# Side-chain chemistry at a nanobody interface with a CRISPR-associated protein

A surface that mixes exposed strands, hydrophobic side chains and charged loops poses a chemical problem: a binder must cover the nonpolar parts while compensating the polar groups it takes out of water. Such a site was examined on a CRISPR-associated protein from Campylobacterales, of which the sequence may represent a single domain. The binder was a 112-residue nanobody. All structures and effects on binding were computed predictions, and none was measured.

Target sequence: MPKTLFILLNHALTDAQKSEAKKRFGIENFVNITNEKWSNIPPELENISEFLSEFALSLKSNAKKGDYLLIQGDFGATYALVRFALNLGITPIYATTKRISLEAIENGIKVIKKSFIHERFREFREFD

Starting nanobody: EVQLVESGGGLVQAGGSLRLSCVASGIDISIYLLAWYRQPPGNERDWVATILVGNKNYADSVKGRFTVSRDNAKNTLYLQMNSLEPEDTATYYCWDRRDDIWGQGTLVTVSS

The two are predicted to dock like this:
């Protein structure tokens, strides 16, 4: 059975991220389950469980033990779905980045810009 | 029993277009993960595209040229292939993730 990476991100995967997923985890295909709701978790809600239910159902209906979930977003939403993913036997991961300084020319002037590049995936792990 | 039947393959010149179909039975494609894969001659199978509800993902080699879609009323998955290149020559398969069922495949040959 082809191993699948489910994606809940507010941005597209980079080529580096796709390459690492294939090489390290044996990912054969990618499934984005993100939508605009993931980018707009309501800050006024005390409990977001109902708001998140569509993402949880998508994972429950389509993910198999041994699949991966790449998830980054609202801190509380991320934690909730990480716990849900672990209970389904799928592996939740997140990306780390390295901050670098780049030289650029803007309006004929040399400037220094900060940029973030992909470093690696990490699994969400319990502290013990 | 889940069955997937691909059709629409054939011979096409580089730069041309084809539309592949995958008729499904035994599974409601409107809510389950379906994908297209291809196997070039003498090579391992490669992922092409995935559809889950309204979310679509593509391999980098086909992004911008291929479009996956479905017709829920006909329970049919489609792959629209534009700007075809000789490297797109392969047998194309649809895949049902829930049941790990593959179709028989349909051959696409792109001539230069």
């Amino acid at each position: 059975m082809p191993k699948t990476l489910f994606i809940l991100l507010n941005h597209a995967l980079t080529d580096a991220q796709k390459s690492e997923a294939k090489k390290r985890f044996g990912i054969e295909n990618f499934v984005n389950i993100t939508n605009e709701k993931w980018s707009n978790i309501p800050p006024e809600l005390e409990n977001i469980s109902e708001f998140l239910s569509e993402f949880a159902l998508s994972l429950k209906s389509n993910a198999k033990k041994g699949d991966y979930l790449l998830i980054q977003g609202d801190f509380g939403a991320t934690y909730a779905l990480v716990r849900f993913a672990l209970n389904l036997g799928i592996t939740p991961i997140y990306a780390t980045t390295k901050r670098i300084s780049l030289e650029a020319i803007e309006n004929g002037i040399k400037v220094i810009k900060k940029s973030f590049i992909h470093e690696r995936f990490r699994e969400f792990r319990e502290f013990d | 029993e889940v069955q997937l039947v691909e059709s629409g393959g054939g011979l096409v010149q580089a730069g041309g277009s084809l539309r592949l179909s995958c008729v499904a039975s035994g599974i409601d494609i409107s809510i389950y993960l379906l994908a297209w894969y291809r196997q070039p001659p003498g090579n391992e199978r490669d992922w092409v595209a995935t559809i889950l509800v309204g979310n679509k993902n593509y391999a980098d080699s086909v992004k911008g040229r291929f479009t996956v879609s479905r017709d829920n009323a006909k329970n049919t998955l489609y792959l629209q292939m534009n700007s075809l290149e000789p490297e797109d020559t392969a047998t194309y398969y649809c895949w049902d993730r829930r049941d790990d069922i593959w179709g028989q495949g349909t051959l696409v040959t792109v001539s230069s």

Residues were numbered sequentially along each chain, without an antibody numbering scheme. Every substitution was made on the binder, and each variant was built from and compared with the current lead, initially the starting nanobody.

## The hydrophobic patch and the target's N-terminus

The binder was changed by L33->E in CDR1 and D100->Y in CDR3. L33 had rested against target F6 and V31, with a backbone hydrogen bond to target N62, and D100 had touched target M1. What followed was a large predicted impairment of binding, with no reliable pose. Burying a carboxylate against nonpolar side chains was a plausible cause, although the two substitutions could not be separated.

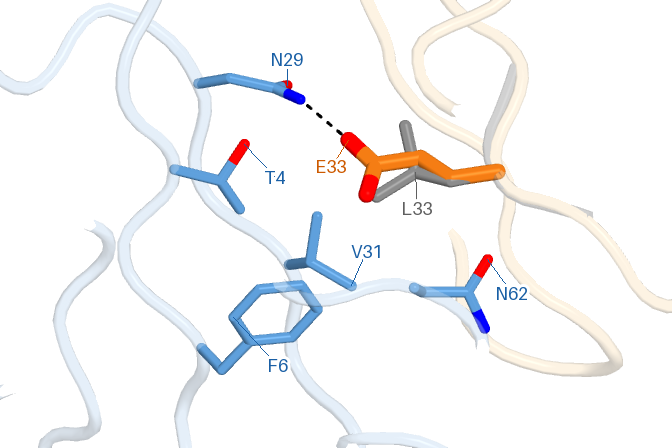
L33->E near target F6, V31 and N62, with the old side chain in gray, the new one in orange and target residues in blue. In every panel, a dashed line is a polar contact in that particular model; a bond that most other predictions lack is treated as absent in the text.

R98->W replaced a CDR3 arginine whose backbone hydrogen-bonded to target K64. The variant's affinity was estimated to be far lower than the current lead's, and the complex could not be modelled with confidence. A backbone contact did not explain this sensitivity, though the bulky indole may have disturbed the loop.

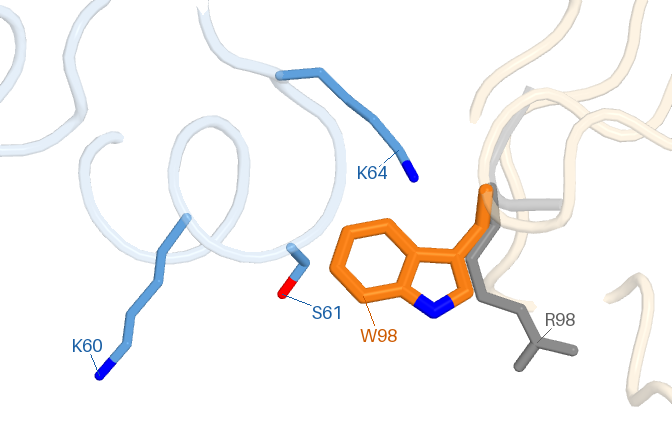
R98->W near target K60, S61 and K64.

L52->G in CDR2 was paired with D100->Q. L52 had lain against target V31 and N62, and D100 against target M1. Predicted binding fell sharply, and no dependable pose emerged. Glycine would have uncovered part of V31 and loosened CDR2, but a contribution from the glutamine could not be excluded.

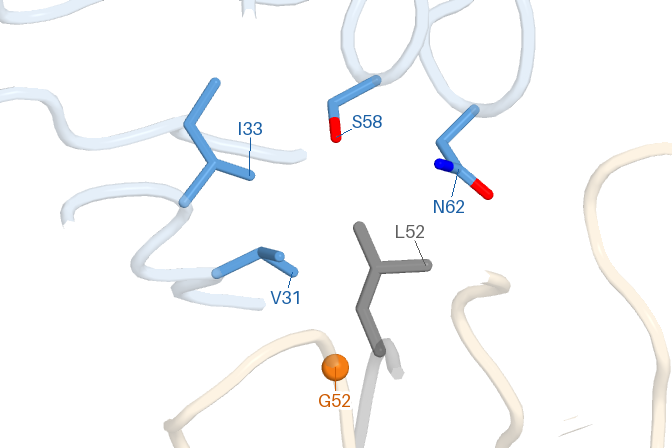
L52->G near target V31, I33, S58 and N62.

D100->A alone shortened the side chain touching target M1. Modelled binding moved neither up nor down. Alanine kept that contact, suggesting that the carboxylate was dispensable. Elsewhere, binder N57 lost its hydrogen bond to the backbone of target N32. The substitution was not retained.

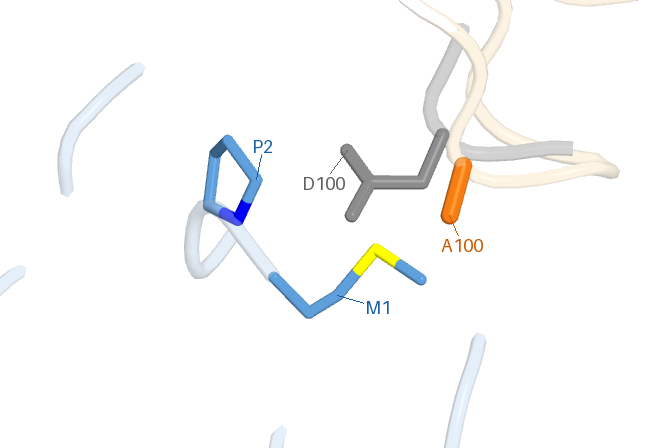
D100->A near target M1 and P2.

The binder was next changed by Y32->F and R97->H. Y32, in CDR1, had only grazed target S61 and N62. R97, in CDR3, had lain against target M1 and K64, hydrogen-bonded to T4 and the N62 backbone, and formed a salt bridge with D67. No net effect on binding was predicted.

F32 remained peripheral. H97 lost the T4 bond and exchanged the salt bridge for a hydrogen bond to D67, while keeping its other contacts and adding contact with target A63 and a backbone hydrogen bond to K64. These gains and losses may have balanced, and the starting design remained the lead.

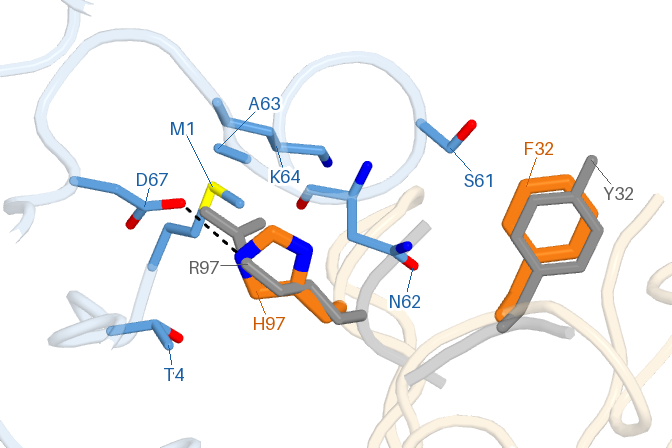
R97->H and Y32->F near target M1, T4, S61, N62, K64 and D67.

## CDR1 and CDR2 around the target's F30–N32 strand

K56->T altered a CDR2 residue with no persistent target contact. Affinity was estimated to be higher than the current lead's, and this variant became the lead. Threonine made no steady contact either, so the contacts offered no explanation. An indirect effect on loop shape or charge was possible.

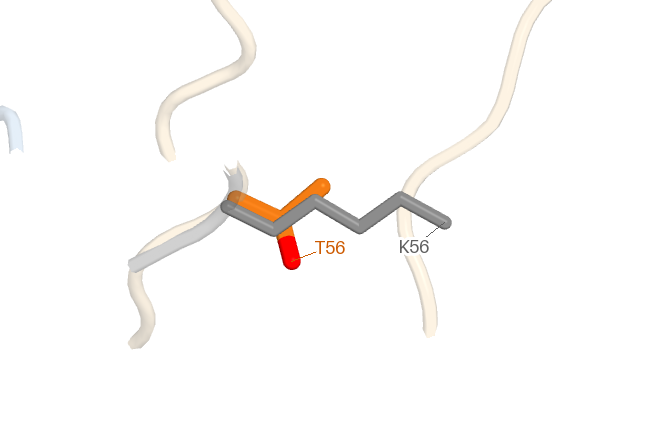
K56->T, with no target residue close enough to be drawn.

N57->D changed the neighboring residue, which had lain against target F30 and V31 and hydrogen-bonded to the N32 backbone. Predicted binding dropped far below the lead's, without a credible pose. Aspartate resembles asparagine in shape but is charged and lacks the amide hydrogen-bond donor, so it was probably costly to bury against this strand.

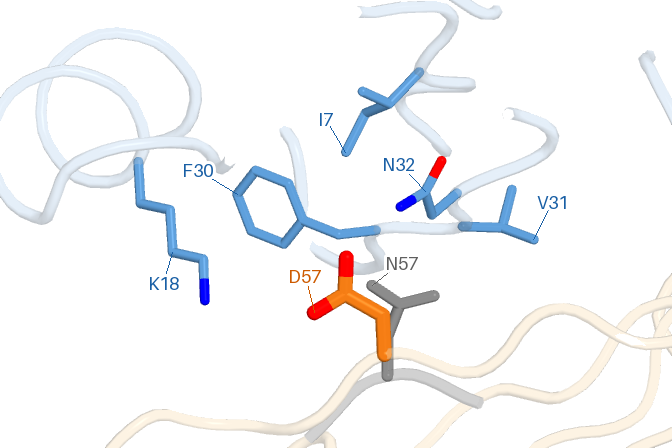
N57->D near target K18, F30, V31 and N32.

L33->Q replaced the leucine that, in the current lead, contacted target F6, V31 and N62. Modelled binding moved steeply downward, and the binder could not be placed reliably. Because glutamine is neutral, the result suggested that a poor fit here did not require a buried charge.

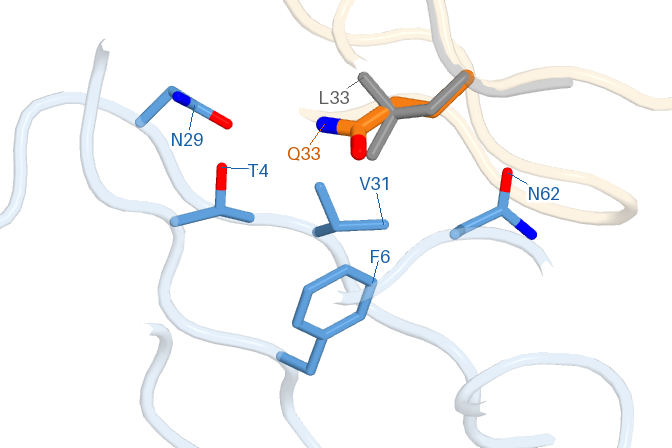
L33->Q laid onto the earlier design's pose, near target F6, V31 and N62.

The binder was then changed by V53->H and D100->N. V53, in CDR2, had made no lasting contact, while D100 had touched target M1. What followed was a predicted enhancement of binding, and both substitutions were carried forward. H53 formed a hydrogen bond to S58 in a target helix, and N100 stayed against M1. The new bond may have helped, but this variant could not apportion the gain.

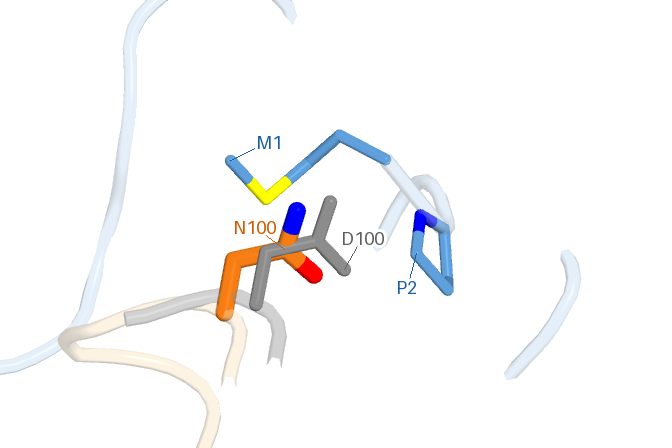
D100->N near target M1 and P2.

L33->S shortened the side chain covering target F6, V31 and N62. Affinity was estimated to be lower than the current lead's. Serine kept the backbone hydrogen bond to N62 but lost the side-chain packing, the likely cause of the decline. Nearby hydrogen bonds also rearranged: binder Y37 switched from target N29 to the E28 backbone, while binder W47 and T50 engaged N29.

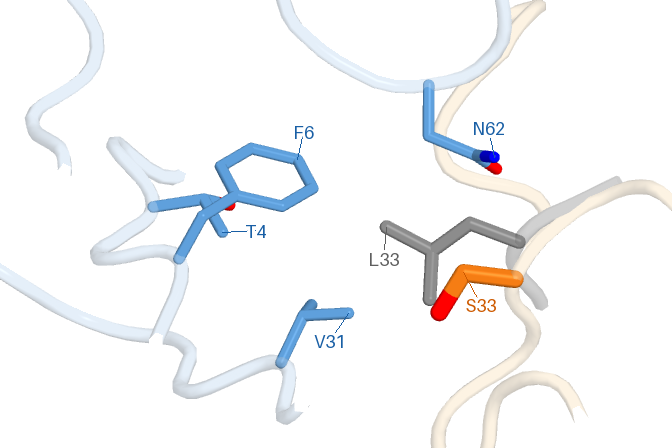
L33->S near target T4, F6, V31 and N62.

T50->D replaced a CDR2 threonine that had hydrogen-bonded to the backbone of target F30 and rested on V31. Predicted binding was down sharply, and no trustworthy pose was obtained. Threonine offered a hydroxyl for the backbone and a methyl group for the valine, whereas aspartate probably buried an uncompensated charge.

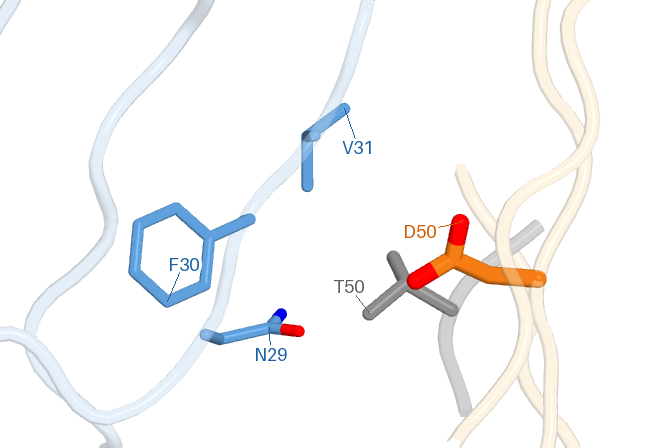
T50->D near target N29, F30 and V31.

N57->G was combined with N100->I. N57 had contacted target F30 and hydrogen-bonded to the N32 backbone, and N100 had touched target M1. Modelled binding moved far downward, leaving the pose uncertain. Loss of the asparagine's fit against the strand would agree with the N57->D result, although the isoleucine might also have contributed.

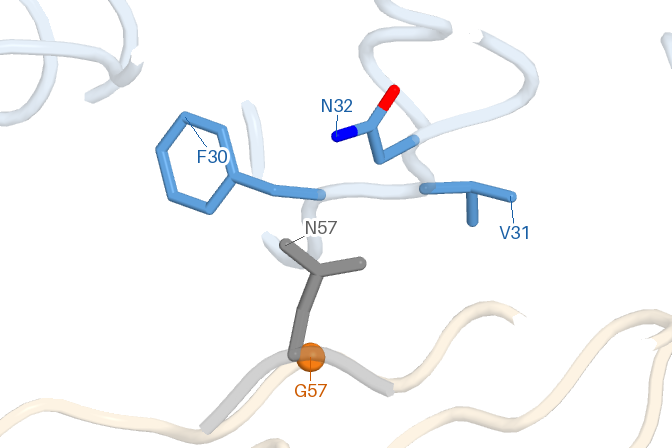
N57->G near target F30, V31 and N32.

The binder was changed by L33->I, exchanging the leucine on target F6, V31 and N62 for its isomer. A large impairment of binding was predicted. Isoleucine touched the same residues but lost the backbone hydrogen bond to N62. Bonds around target N29 rearranged as with serine, and binder T50 and R97 lost their packing on target V31 and M1, respectively. Branching next to the backbone may have shifted the binder, suggesting that shape mattered as well as hydrophobicity.

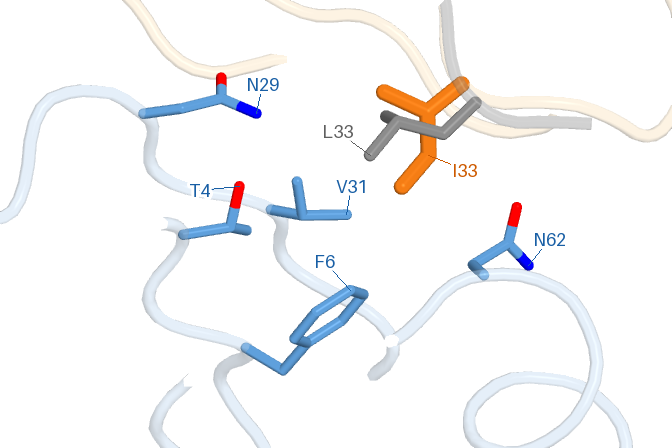
L33->I near target F6, N29, V31 and N62.

Y32->W and L33->M altered adjacent CDR1 residues. Y32 had rested on target S61, and L33 on target F6, V31 and N62. Affinity was estimated to be lower than the current lead's. Both replacements kept their predecessors' contacts, including the backbone bond to N62. Binder R97 gained a hydrogen bond to the backbone of target N62, while binder T50 lost its bond to that of F30. A subtly poorer fit was plausible, but neither substitution could be singled out.

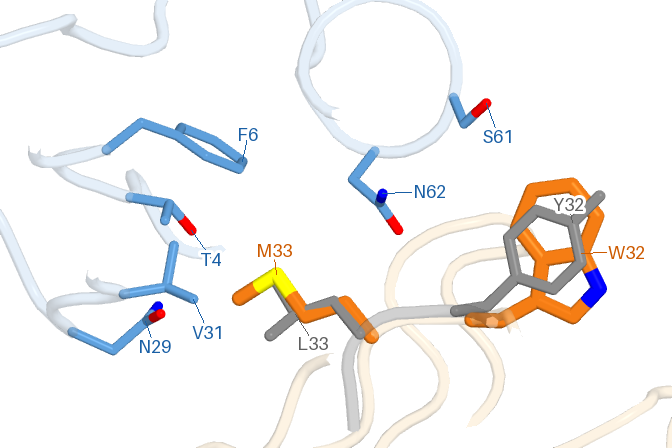
L33->M and Y32->W near target F6, V31, S61 and N62.

## CDR3 beside target M1 and D67

R97->K replaced the arginine that, in the current lead, lay against target M1 and K64 and formed a salt bridge with D67. Predicted binding rose markedly, and the variant became the lead. Lysine gave up the K64 contact, kept M1 and the salt bridge, and added hydrogen bonds to target T4 and the P2 backbone. Its compact ammonium group probably suited this cluster of acceptors better than a broad guanidinium or a shorter histidine.

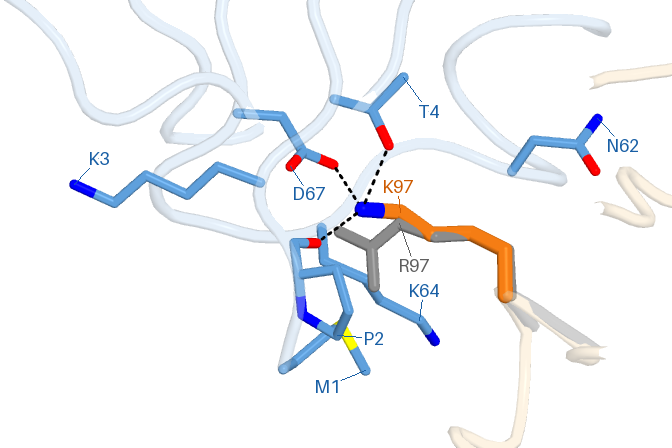
R97->K near target M1, P2, T4, K64 and D67.

N100->D restored the original aspartate where asparagine had touched target M1. Modelled binding moved neither up nor down, and the lead kept N100. Aspartate preserved the contact. This indifference suggested that V53->H had supplied the earlier joint gain, although the comparison was made in a different background.

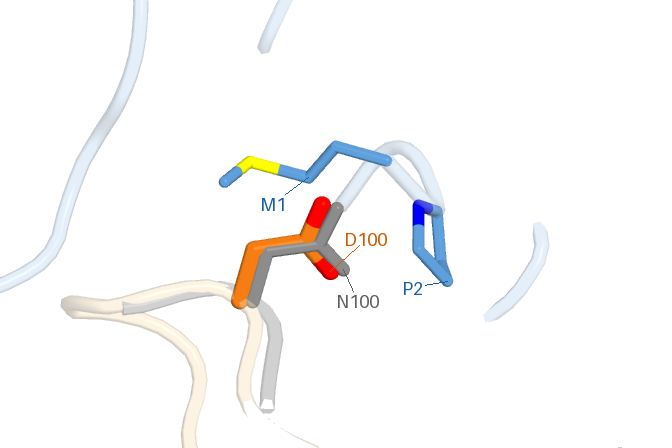
N100->D near target M1 and P2.

## The interface as a whole

The best design carried V53->H, K56->T, R97->K and D100->N. It had a confidently modelled interface and was predicted to bind far better than the starting nanobody.

Final nanobody: EVQLVESGGGLVQAGGSLRLSCVASGIDISIYLLAWYRQPPGNERDWVATILHGNTNYADSVKGRFTVSRDNAKNTLYLQMNSLEPEDTATYYCWDKRDNIWGQGTLVTVSS

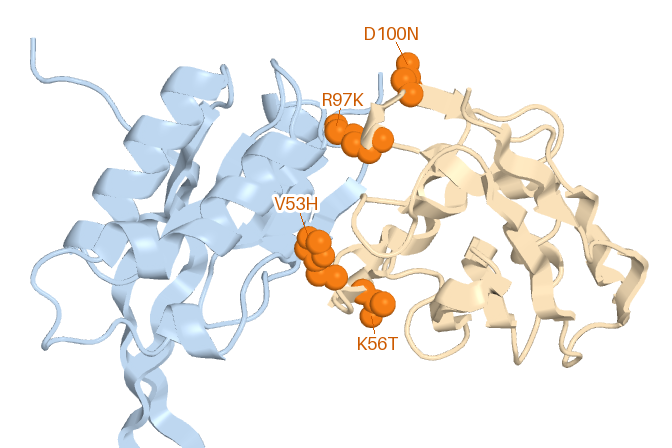
The final complex, with the target in pale blue, the binder in pale orange and side chains that differ from the start as orange spheres.

The predictions favored leucine at binder position 33, covering target F6 and V31, with L52 alongside on V31 and N62. Along the target's F30–N32 strand they favored the small, neutral hydrogen-bonding side chains T50 and N57. At position 97 they favored lysine, bridging target D67, T4 and the P2 backbone. Binder framework residues Y37, W47 and W102, together with W95 in CDR3, provided aromatic contacts around target P2 and E28–F30, but were never varied.

T56 and H53 accompanied predicted gains, though neither held a steady target contact in the final model. Position 100 accepted alanine, aspartate or asparagine, while larger residues there were seen only in unfavorable pairs. The predictions argued against aspartate at 50 or 57, tryptophan at 98, and polar or β-branched replacements at 33. With less certainty, because they were tested only in pairs, they also disfavored methionine at 33 and glycine at 52 or 57.